The target was an anti-sigma factor antagonist from Bacteroidota.

Target sequence: MKITIDRTDEGFLVVLNGRVDTTNYNAFENSIAHLYNEKGAAIYLDCSGLDYISSSGLRIFLTLQKKVKVQGGMLKIFAMQPQIKEIFDISGFSSIFSIYPDYETAKHAG

Starting nanobody, numbered sequentially along the chain: QVQLVETGGGLVQPGGSLRLSCTASGFDFSDAIMTWYRQAPGKQRELVAVILDDEGYTNYTDSVRGRFTISRDNTKNMVYLQMNSLKPEDTAVYYCNVAGNNSWGQGTQVTVSS

Structure prediction before any mutation:
């Protein structure tokens, strides 16, 4: 799994590539943990390269959502692959997360 | 290598029940998000139920909610689908899978007909 985080004019752009599972979810969380303290931050999570997510990986998404919201920010997910999006839809997590088809749509949403 | 074997299908009358079983291997089953899908003739495969690892979280598509129950046994690497109050529209080949995986087992046929 590869993750990059860049500061942008809109906030932070986080790009995920590969799998989030039991072998790497701690490394994933450690990479994003500094975002938990960004007051009022908009976090844009690019999931176009995310091929697989386990239960442990999903919990990190939930934790990030919760902690960013507590700091007055927002998490926006975009470009989720159809097979991953389907799991979020049936699980009810699509109503918890703000999910968009692409980065431009995510940037212009409220 | 993900391997999935579905069993327990059959012919049943409307209002009847079946319990499907899925034996899974080739991945870390205990942390996996497990699913059941179905595919009726001439239709796209649709996701009907999901279960997370050890938190007991489950959810269902609206057409089966209250009638189907997904469960798992992490000691046996098995996932189950208890199907009650079956209707003709439940007729399909049923598949289990791990979330995000693009490989499928043979599935198990469920036919609901009088």

All structures and binding effects here were computational predictions, with no experimental measurement behind them.

The first variant carried Asn59→Gly in CDR2, where the asparagine had hydrogen-bonded to the backbone of target Ile90 and rested against target Ile90 and Ser91. The mutation was predicted to boost binding, and this variant became the incumbent. Gly59 only grazed those residues, while binder Thr35 came into contact with target Ile87. Removing the side chain may have let the nanobody settle better against that helix.

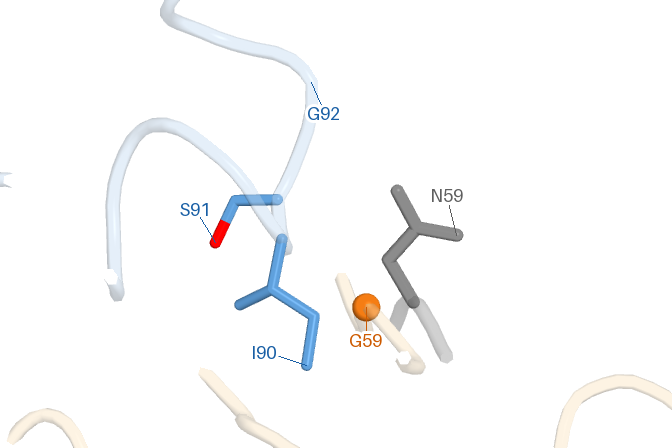
Asn59→Gly near target Ile90, Ser91 and Gly92, with the old side chain in gray, the new one in orange and target residues in blue. In every panel, a dashed line is a polar contact in that particular model; a bond that most other predictions lack is treated as absent in the text.

Asp53→Leu replaced a CDR2 residue that formed a salt bridge with target Arg59, lay against target Ser55 and hydrogen-bonded to that serine through its own backbone. Predicted binding was essentially unchanged, so the incumbent stayed. Leucine kept the Ser55 contacts and leaned on Arg59, although binder Tyr37 lost its hold on target Glu86. The salt bridge appeared dispensable.

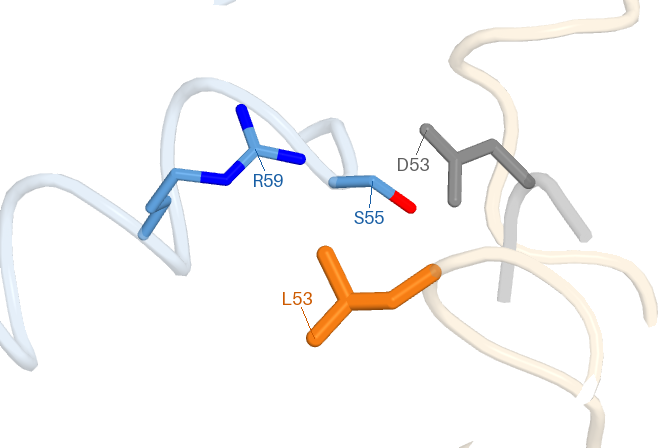
Asp53→Leu beside target Ser55 and Arg59.

In CDR1, Asp31→Tyr altered a residue that hydrogen-bonded to the side chains of target Ser54 and Ser56 and the backbone of Ser56, and used its own backbone to bond with Ser55. This was predicted to diminish binding sharply. The variant could not be placed reliably on the target. A bulky, neutral ring was probably a poor substitute for a small carboxylate among closely spaced hydrogen-bond donors.

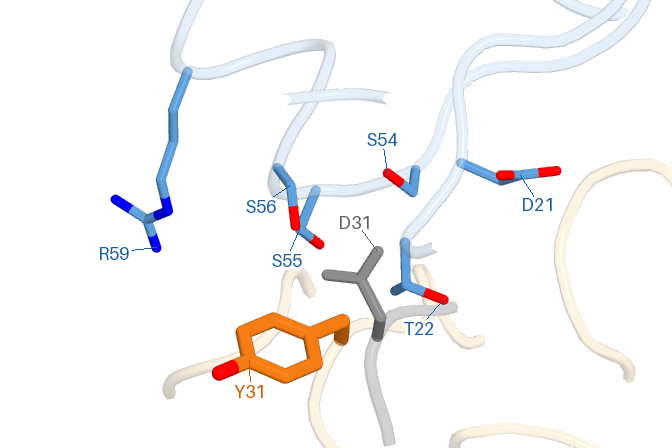
Asp31→Tyr with target Asp21, Thr22, Ser54, Ser55, Ser56 and Arg59.

Asp53→Gly removed the CDR2 side chain that paired with target Arg59 and touched target Ser55. The prediction showed no appreciable change in binding, and the mutation was not kept. The backbone hydrogen bond to Ser55 survived, as it had with leucine, which suggested that the main chain mattered more here than the side chain.

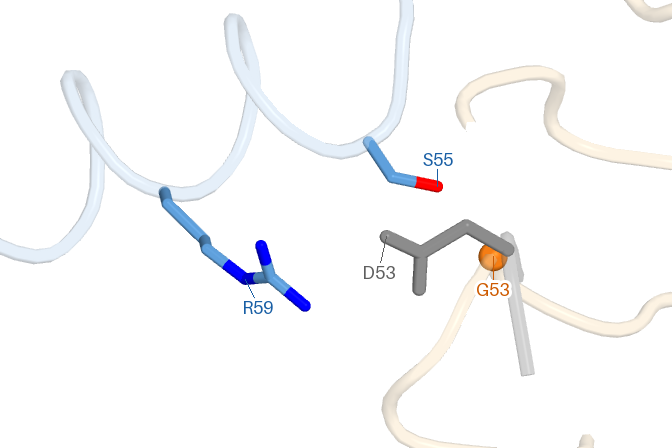
Asp53→Gly next to target Ser55 and Arg59.

Asp31→Asn exchanged the carboxylate bonded to target Ser54 and Ser56 for an amide of nearly the same size. The exchange was predicted to diminish binding greatly, and no dependable pose emerged. Shape alone was apparently insufficient. These serines lie at the start of a helix, where hydroxyls and exposed backbone NH groups would be expected to favor a negatively charged acceptor.

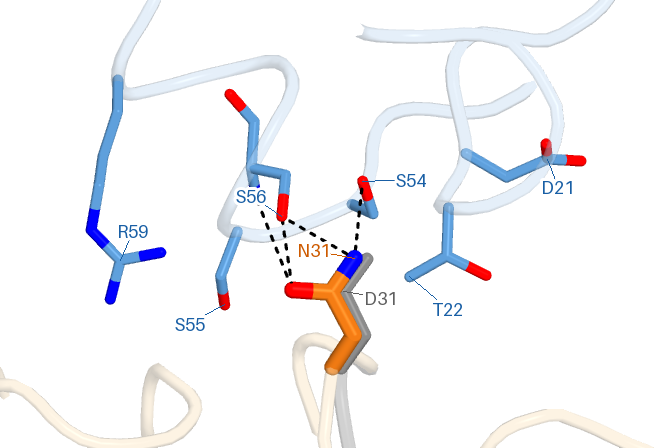
Asp31→Asn amid target Asp21, Thr22, Ser54, Ser55, Ser56 and Arg59.

Asp53→Glu lengthened the acidic CDR2 side chain that contacted target Ser55 and Arg59. It was predicted to diminish binding and was set aside. Glutamate retained the salt bridge and both Ser55 contacts. Binder Tyr37 parted from target Glu86, but that had also happened with leucine and glycine at no evident cost, so the contacts did not explain the decline.

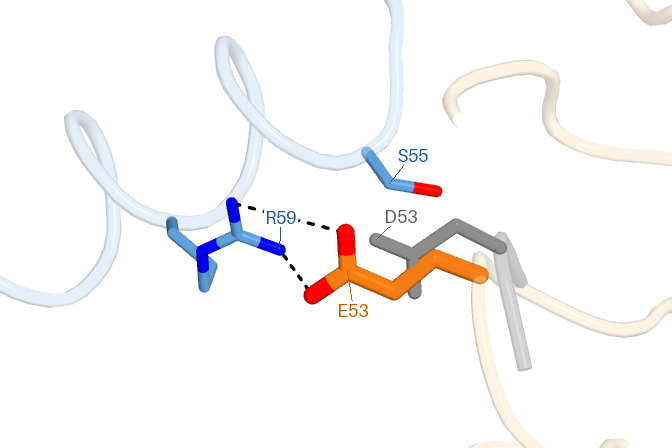
Asp53→Glu alongside target Ser55 and Arg59.

One variant combined Asp31→Lys in CDR1 with Asp53→Ser and Tyr57→Ile in CDR2. The aspartates had engaged target Ser54 through Ser56 and target Arg59, and the tyrosine had rested on target Phe93. Together the mutations were predicted to diminish binding severely, and the complex had no trustworthy pose. Charge reversal at binder position 31 was a likely cause, given the earlier substitutions there, although it was not isolated.

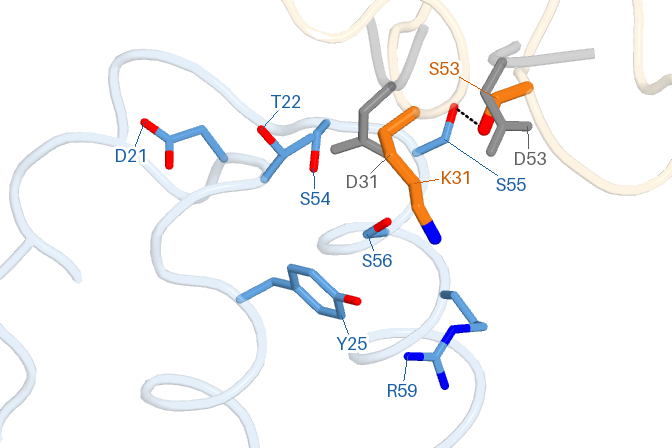
Asp31→Lys and Asp53→Ser with target Asp21, Thr22, Tyr25, Ser54, Ser55, Ser56 and Arg59.

In CDR3, Asn102→Gly trimmed a residue that only brushed target Gln83. Binding was predicted to stay about level, leaving the incumbent in place. Glycine made no lasting contact with the target, consistent with a peripheral position that had little to lose.

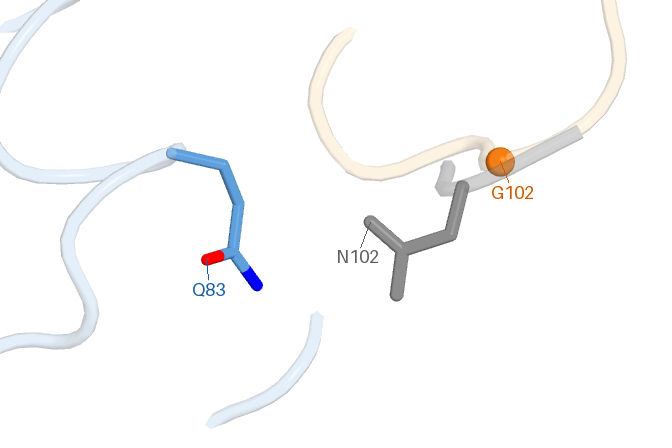
Asn102→Gly near target Gln83.

Ile33→Phe in CDR1 was tried with Leu52→Glu and Tyr57→Phe in CDR2. Binder Ile33 had lain against target Ile53, Ser54, Ser55 and Leu58, binder Leu52 against target Ser55, and binder Tyr57 against target Phe93. The set was predicted to diminish binding substantially. Phe33 no longer reached target Ile53, Glu52 formed a salt bridge with target Arg59, and Phe57 touched target Ser91 and Phe93. Binder Asp31 lost a backbone hydrogen bond to Ser55. Crowding at position 33 or a charge near the target's hydrophobic surface could have been responsible, and the new salt bridge did not compensate.

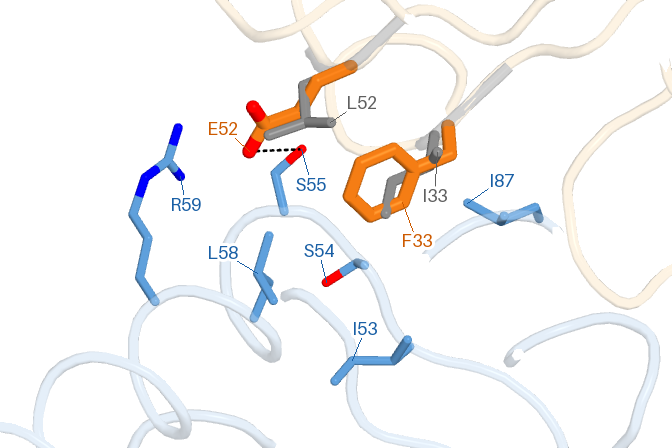
Ile33→Phe and Leu52→Glu with target Ile53, Ser54, Ser55, Leu58, Arg59 and Ile87.

Another variant joined Tyr57→Arg and Gly59→Asn in CDR2 with Ala99→Ile in CDR3. The tyrosine had contacted target Phe93, the glycine had skimmed target Ile90 and Ser91, and the alanine had lightly touched target Tyr52, Ile53 and Ile87. A large drop in binding was predicted. Binder Arg57 sat near the like charge of target Arg59, Asn59 regained its bond to the Ile90 backbone, and Ile99 pressed on target Ile87, from which binder Thr35 withdrew. Undoing the helpful glycine probably contributed, and charge repulsion may have too, but the effects could not be separated.

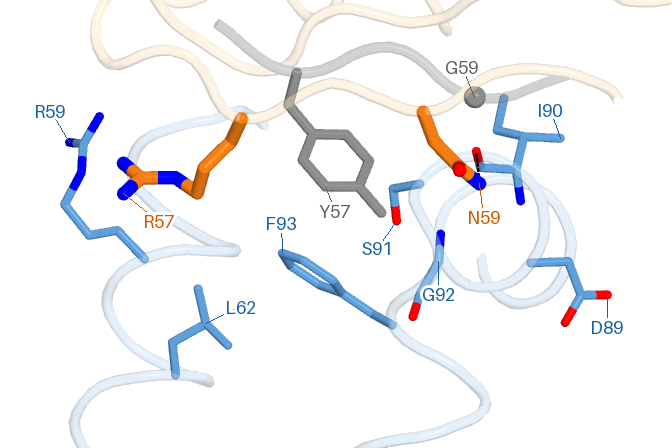
Gly59→Asn and Tyr57→Arg with target Arg59, Leu62, Asp89, Ile90, Ser91, Gly92 and Phe93.

Leu52→Tyr enlarged a CDR2 residue that had rested on target Ser55. The predicted effect on binding was negligible, and the incumbent was retained. The ring reached target Leu58, Ser91 and Phe93, with a hydrogen bond to Ser91, and binder Tyr60 made a main-chain bond with target Ile90. Meanwhile, binder Ile33, Tyr37 and Val50 lost packing against target Ser55, Glu86 and Ser91, respectively. The gains and losses may have cancelled.

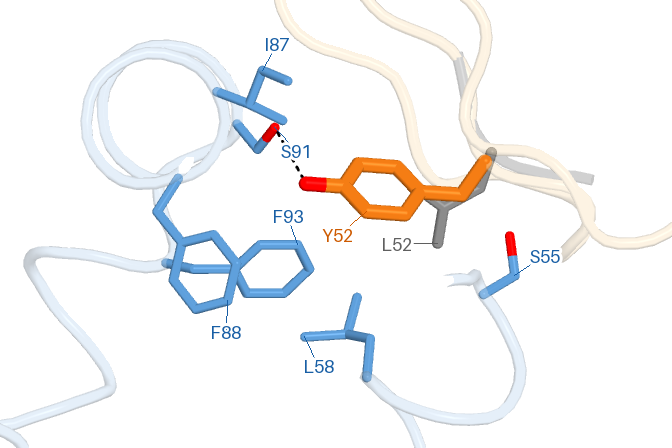
Binder Leu52→Tyr among target Ser55, Leu58, Ile87, Phe88, Ser91 and Phe93.

Asp31→Gln put a longer, neutral side chain where the CDR1 aspartate had bonded to target Ser54 and Ser56. It was predicted to diminish binding steeply, and the nanobody's placement became uncertain. As with asparagine, an amide seemed unable to stand in for the carboxylate.

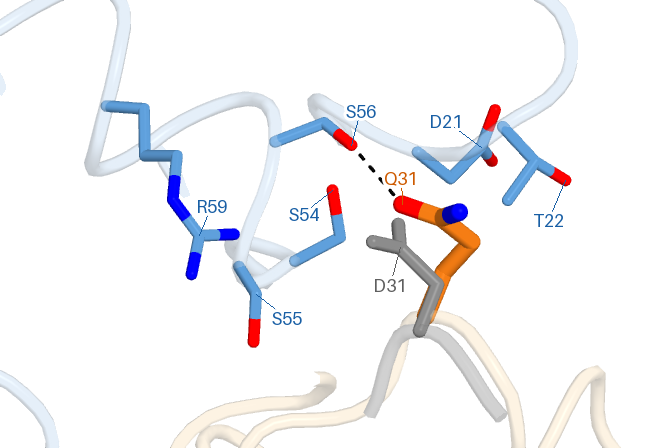
Asp31→Gln with target Asp21, Thr22, Ser54, Ser55, Ser56 and Arg59.

Asp31→Gly deleted that serine-binding side chain altogether. Predicted binding fell far below the incumbent's. Glycine kept the main-chain hydrogen bond with target Ser55, and binder Asp54 gained a salt bridge with target Arg59, but the bonds to target Ser54 and Ser56 were gone. Since glycine adds no bulk, the result pointed to a need for the aspartate's own interactions.

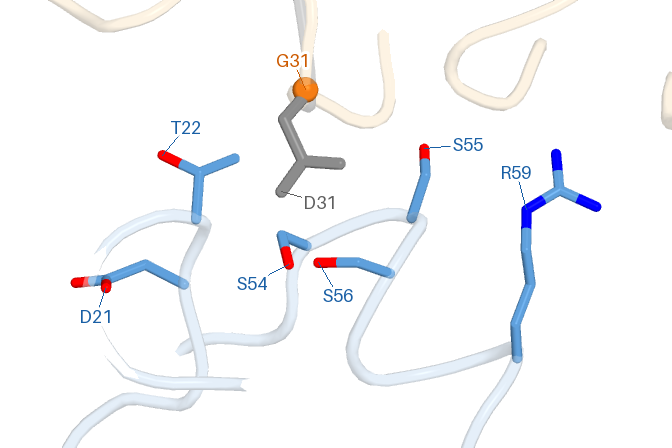
Asp31→Gly opposite target Asp21, Thr22, Ser54, Ser55, Ser56 and Arg59.

Leu52→Ile and Tyr57→Arg in CDR2 were combined with Ala99→Pro in CDR3. The leucine had touched target Ser55, the tyrosine target Phe93, and the alanine, faintly, target Tyr52, Ile53 and Ile87. This combination was predicted to boost binding, and all three mutations passed into the new incumbent. Ile52 packed against target Leu58, Ser91 and Phe93 and bonded to Ser55 through its backbone. Pro99 settled on target Tyr52 and Ile87, while Arg57 lay against Phe93 without the earlier close approach to target Arg59. Better hydrophobic packing and a stiffer CDR3 were plausible reasons, though no single mutation could be credited. Arg57 had now appeared in both a losing and a winning combination.

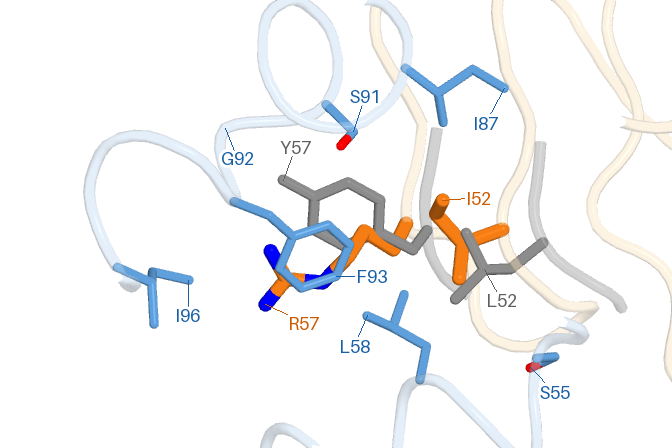
Leu52→Ile and Tyr57→Arg with target Ser55, Leu58, Ile87, Ser91, Gly92, Phe93 and Ile96.

Gly100→Asn added a side chain at a CDR3 position that had made only glancing contact with target Asp51 and Tyr52. The addition was predicted to boost binding, and the variant took over as incumbent. Asn100 lay against target Asp51 and hydrogen-bonded to its backbone and to target Gln81, while its own backbone bonded to target Gln83. Binder Ile33 also regained target Ile53, and binder Tyr37 met Gln83. An amide, able both to donate and to accept hydrogen bonds, seemed well suited to bridging these polar parts of the target.

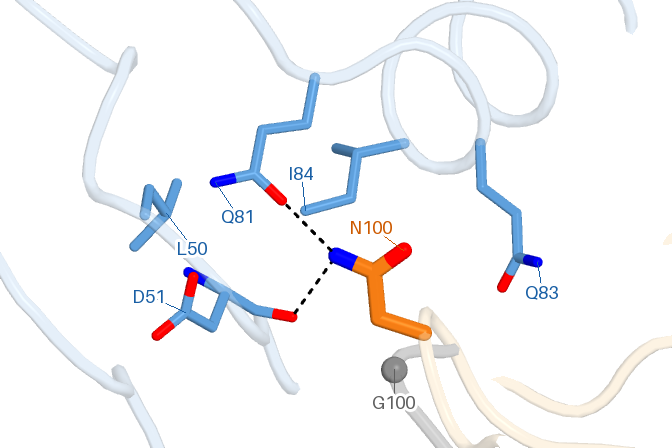
Gly100→Asn among target Leu50, Asp51, Gln81, Gln83 and Ile84.

Asp31→Glu and Ile33→Glu in CDR1 were made along with Gly59→Glu in CDR2. The aspartate had bonded to target Thr22 and Ser54 through Ser56, the isoleucine had packed against target Ile53 and Ser54, and the glycine had lain just within reach of target Ile90 and Ser91. The trio was predicted to diminish binding heavily and yielded no credible pose. Extra length at position 31 or charges beside nonpolar target residues might explain this, but glutamate was not tested alone at any of these positions.

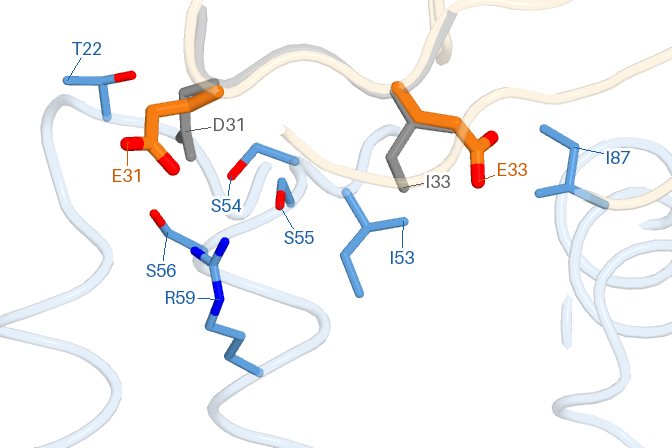
Asp31→Glu and Ile33→Glu, with the variant laid onto the incumbent's pose, near target Thr22, Ile53, Ser54, Ser55, Ser56, Arg59 and Ile87.

Asn100→Thr changed the CDR3 residue that linked target Asp51, Gln81 and Gln83. The mutation was predicted to diminish binding, so asparagine stayed. Threonine preserved the bonds to Asp51 and Gln83 and added contact with target Ile84, but it missed Gln81. Binder Tyr37 and Val98 also lost contact with target Gln83 and Tyr52, respectively. The shorter, branched side chain probably could not span the same partners.

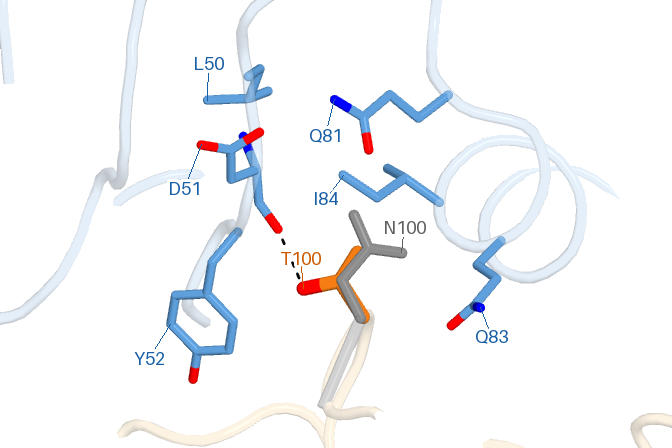
Asn100→Thr with target Leu50, Asp51, Tyr52, Gln81, Gln83 and Ile84.

Val50→Ile added a carbon to a CDR2 residue seated on target Ile90 and Ser91. This was predicted to diminish binding by a wide margin. Ile50 kept those contacts and reached target Ile87, but binder Thr35 and Leu47 both lost Ile87, and binder Tyr37 lost target Gln83. The extra bulk may have propped the nanobody away from the helix.

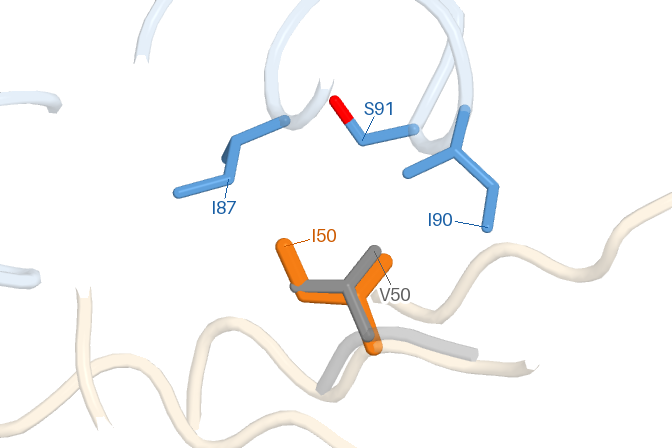
Val50→Ile against target Ile87, Ile90 and Ser91.

The best design overall carried Leu52→Ile, Tyr57→Arg, Asn59→Gly, Ala99→Pro and Gly100→Asn. It was predicted to bind far better than the starting nanobody, and its interface was modelled with confidence.

Final sequence: QVQLVETGGGLVQPGGSLRLSCTASGFDFSDAIMTWYRQAPGKQRELVAVIIDDEGRTGYTDSVRGRFTISRDNTKNMVYLQMNSLKPEDTAVYYCNVPNNNSWGQGTQVTVSS

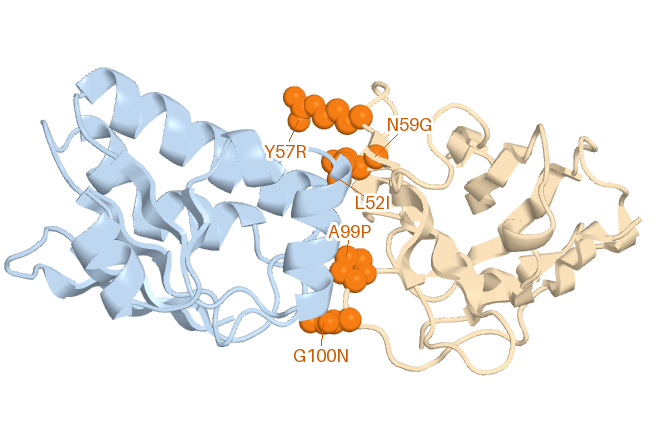
The whole final complex, with the target in pale blue, the binder in pale orange and the side chains that differ from the start as orange spheres.

For this target, the predictions favored above all an aspartate at binder position 31, hydrogen-bonded to target Thr22 and Ser54 through Ser56, with binder Asp28 also engaging Thr22. Every variant that replaced Asp31 fared much worse. They favored a second polar anchor at binder position 100, where asparagine linked target Asp51, Gln81 and Gln83 and outperformed glycine and threonine.

Between these anchors, the models preferred closely fitted, mostly nonpolar side chains. Binder Thr35, Leu47 and Val50 covered the target helix bearing Ile87, Ile90 and Ser91, with glycine preferred to asparagine at nearby binder position 59. Binder Ile33 rested on target Ile53 and Ser54, and Val98 on target Tyr52. Binder Ile52, Arg57 and Pro99, supported only as a set, covered target Leu58, Phe93, Tyr52 and Ile87.

The predictions argued against extra bulk at binder position 50, against glutamate at 53 and, less directly, against acidic residues at 33, 52 and 59. Salt bridges to target Arg59 brought no clear benefit, and binder position 102 mattered little. Added contacts were not enough in themselves, particularly when neighboring residues lost their own.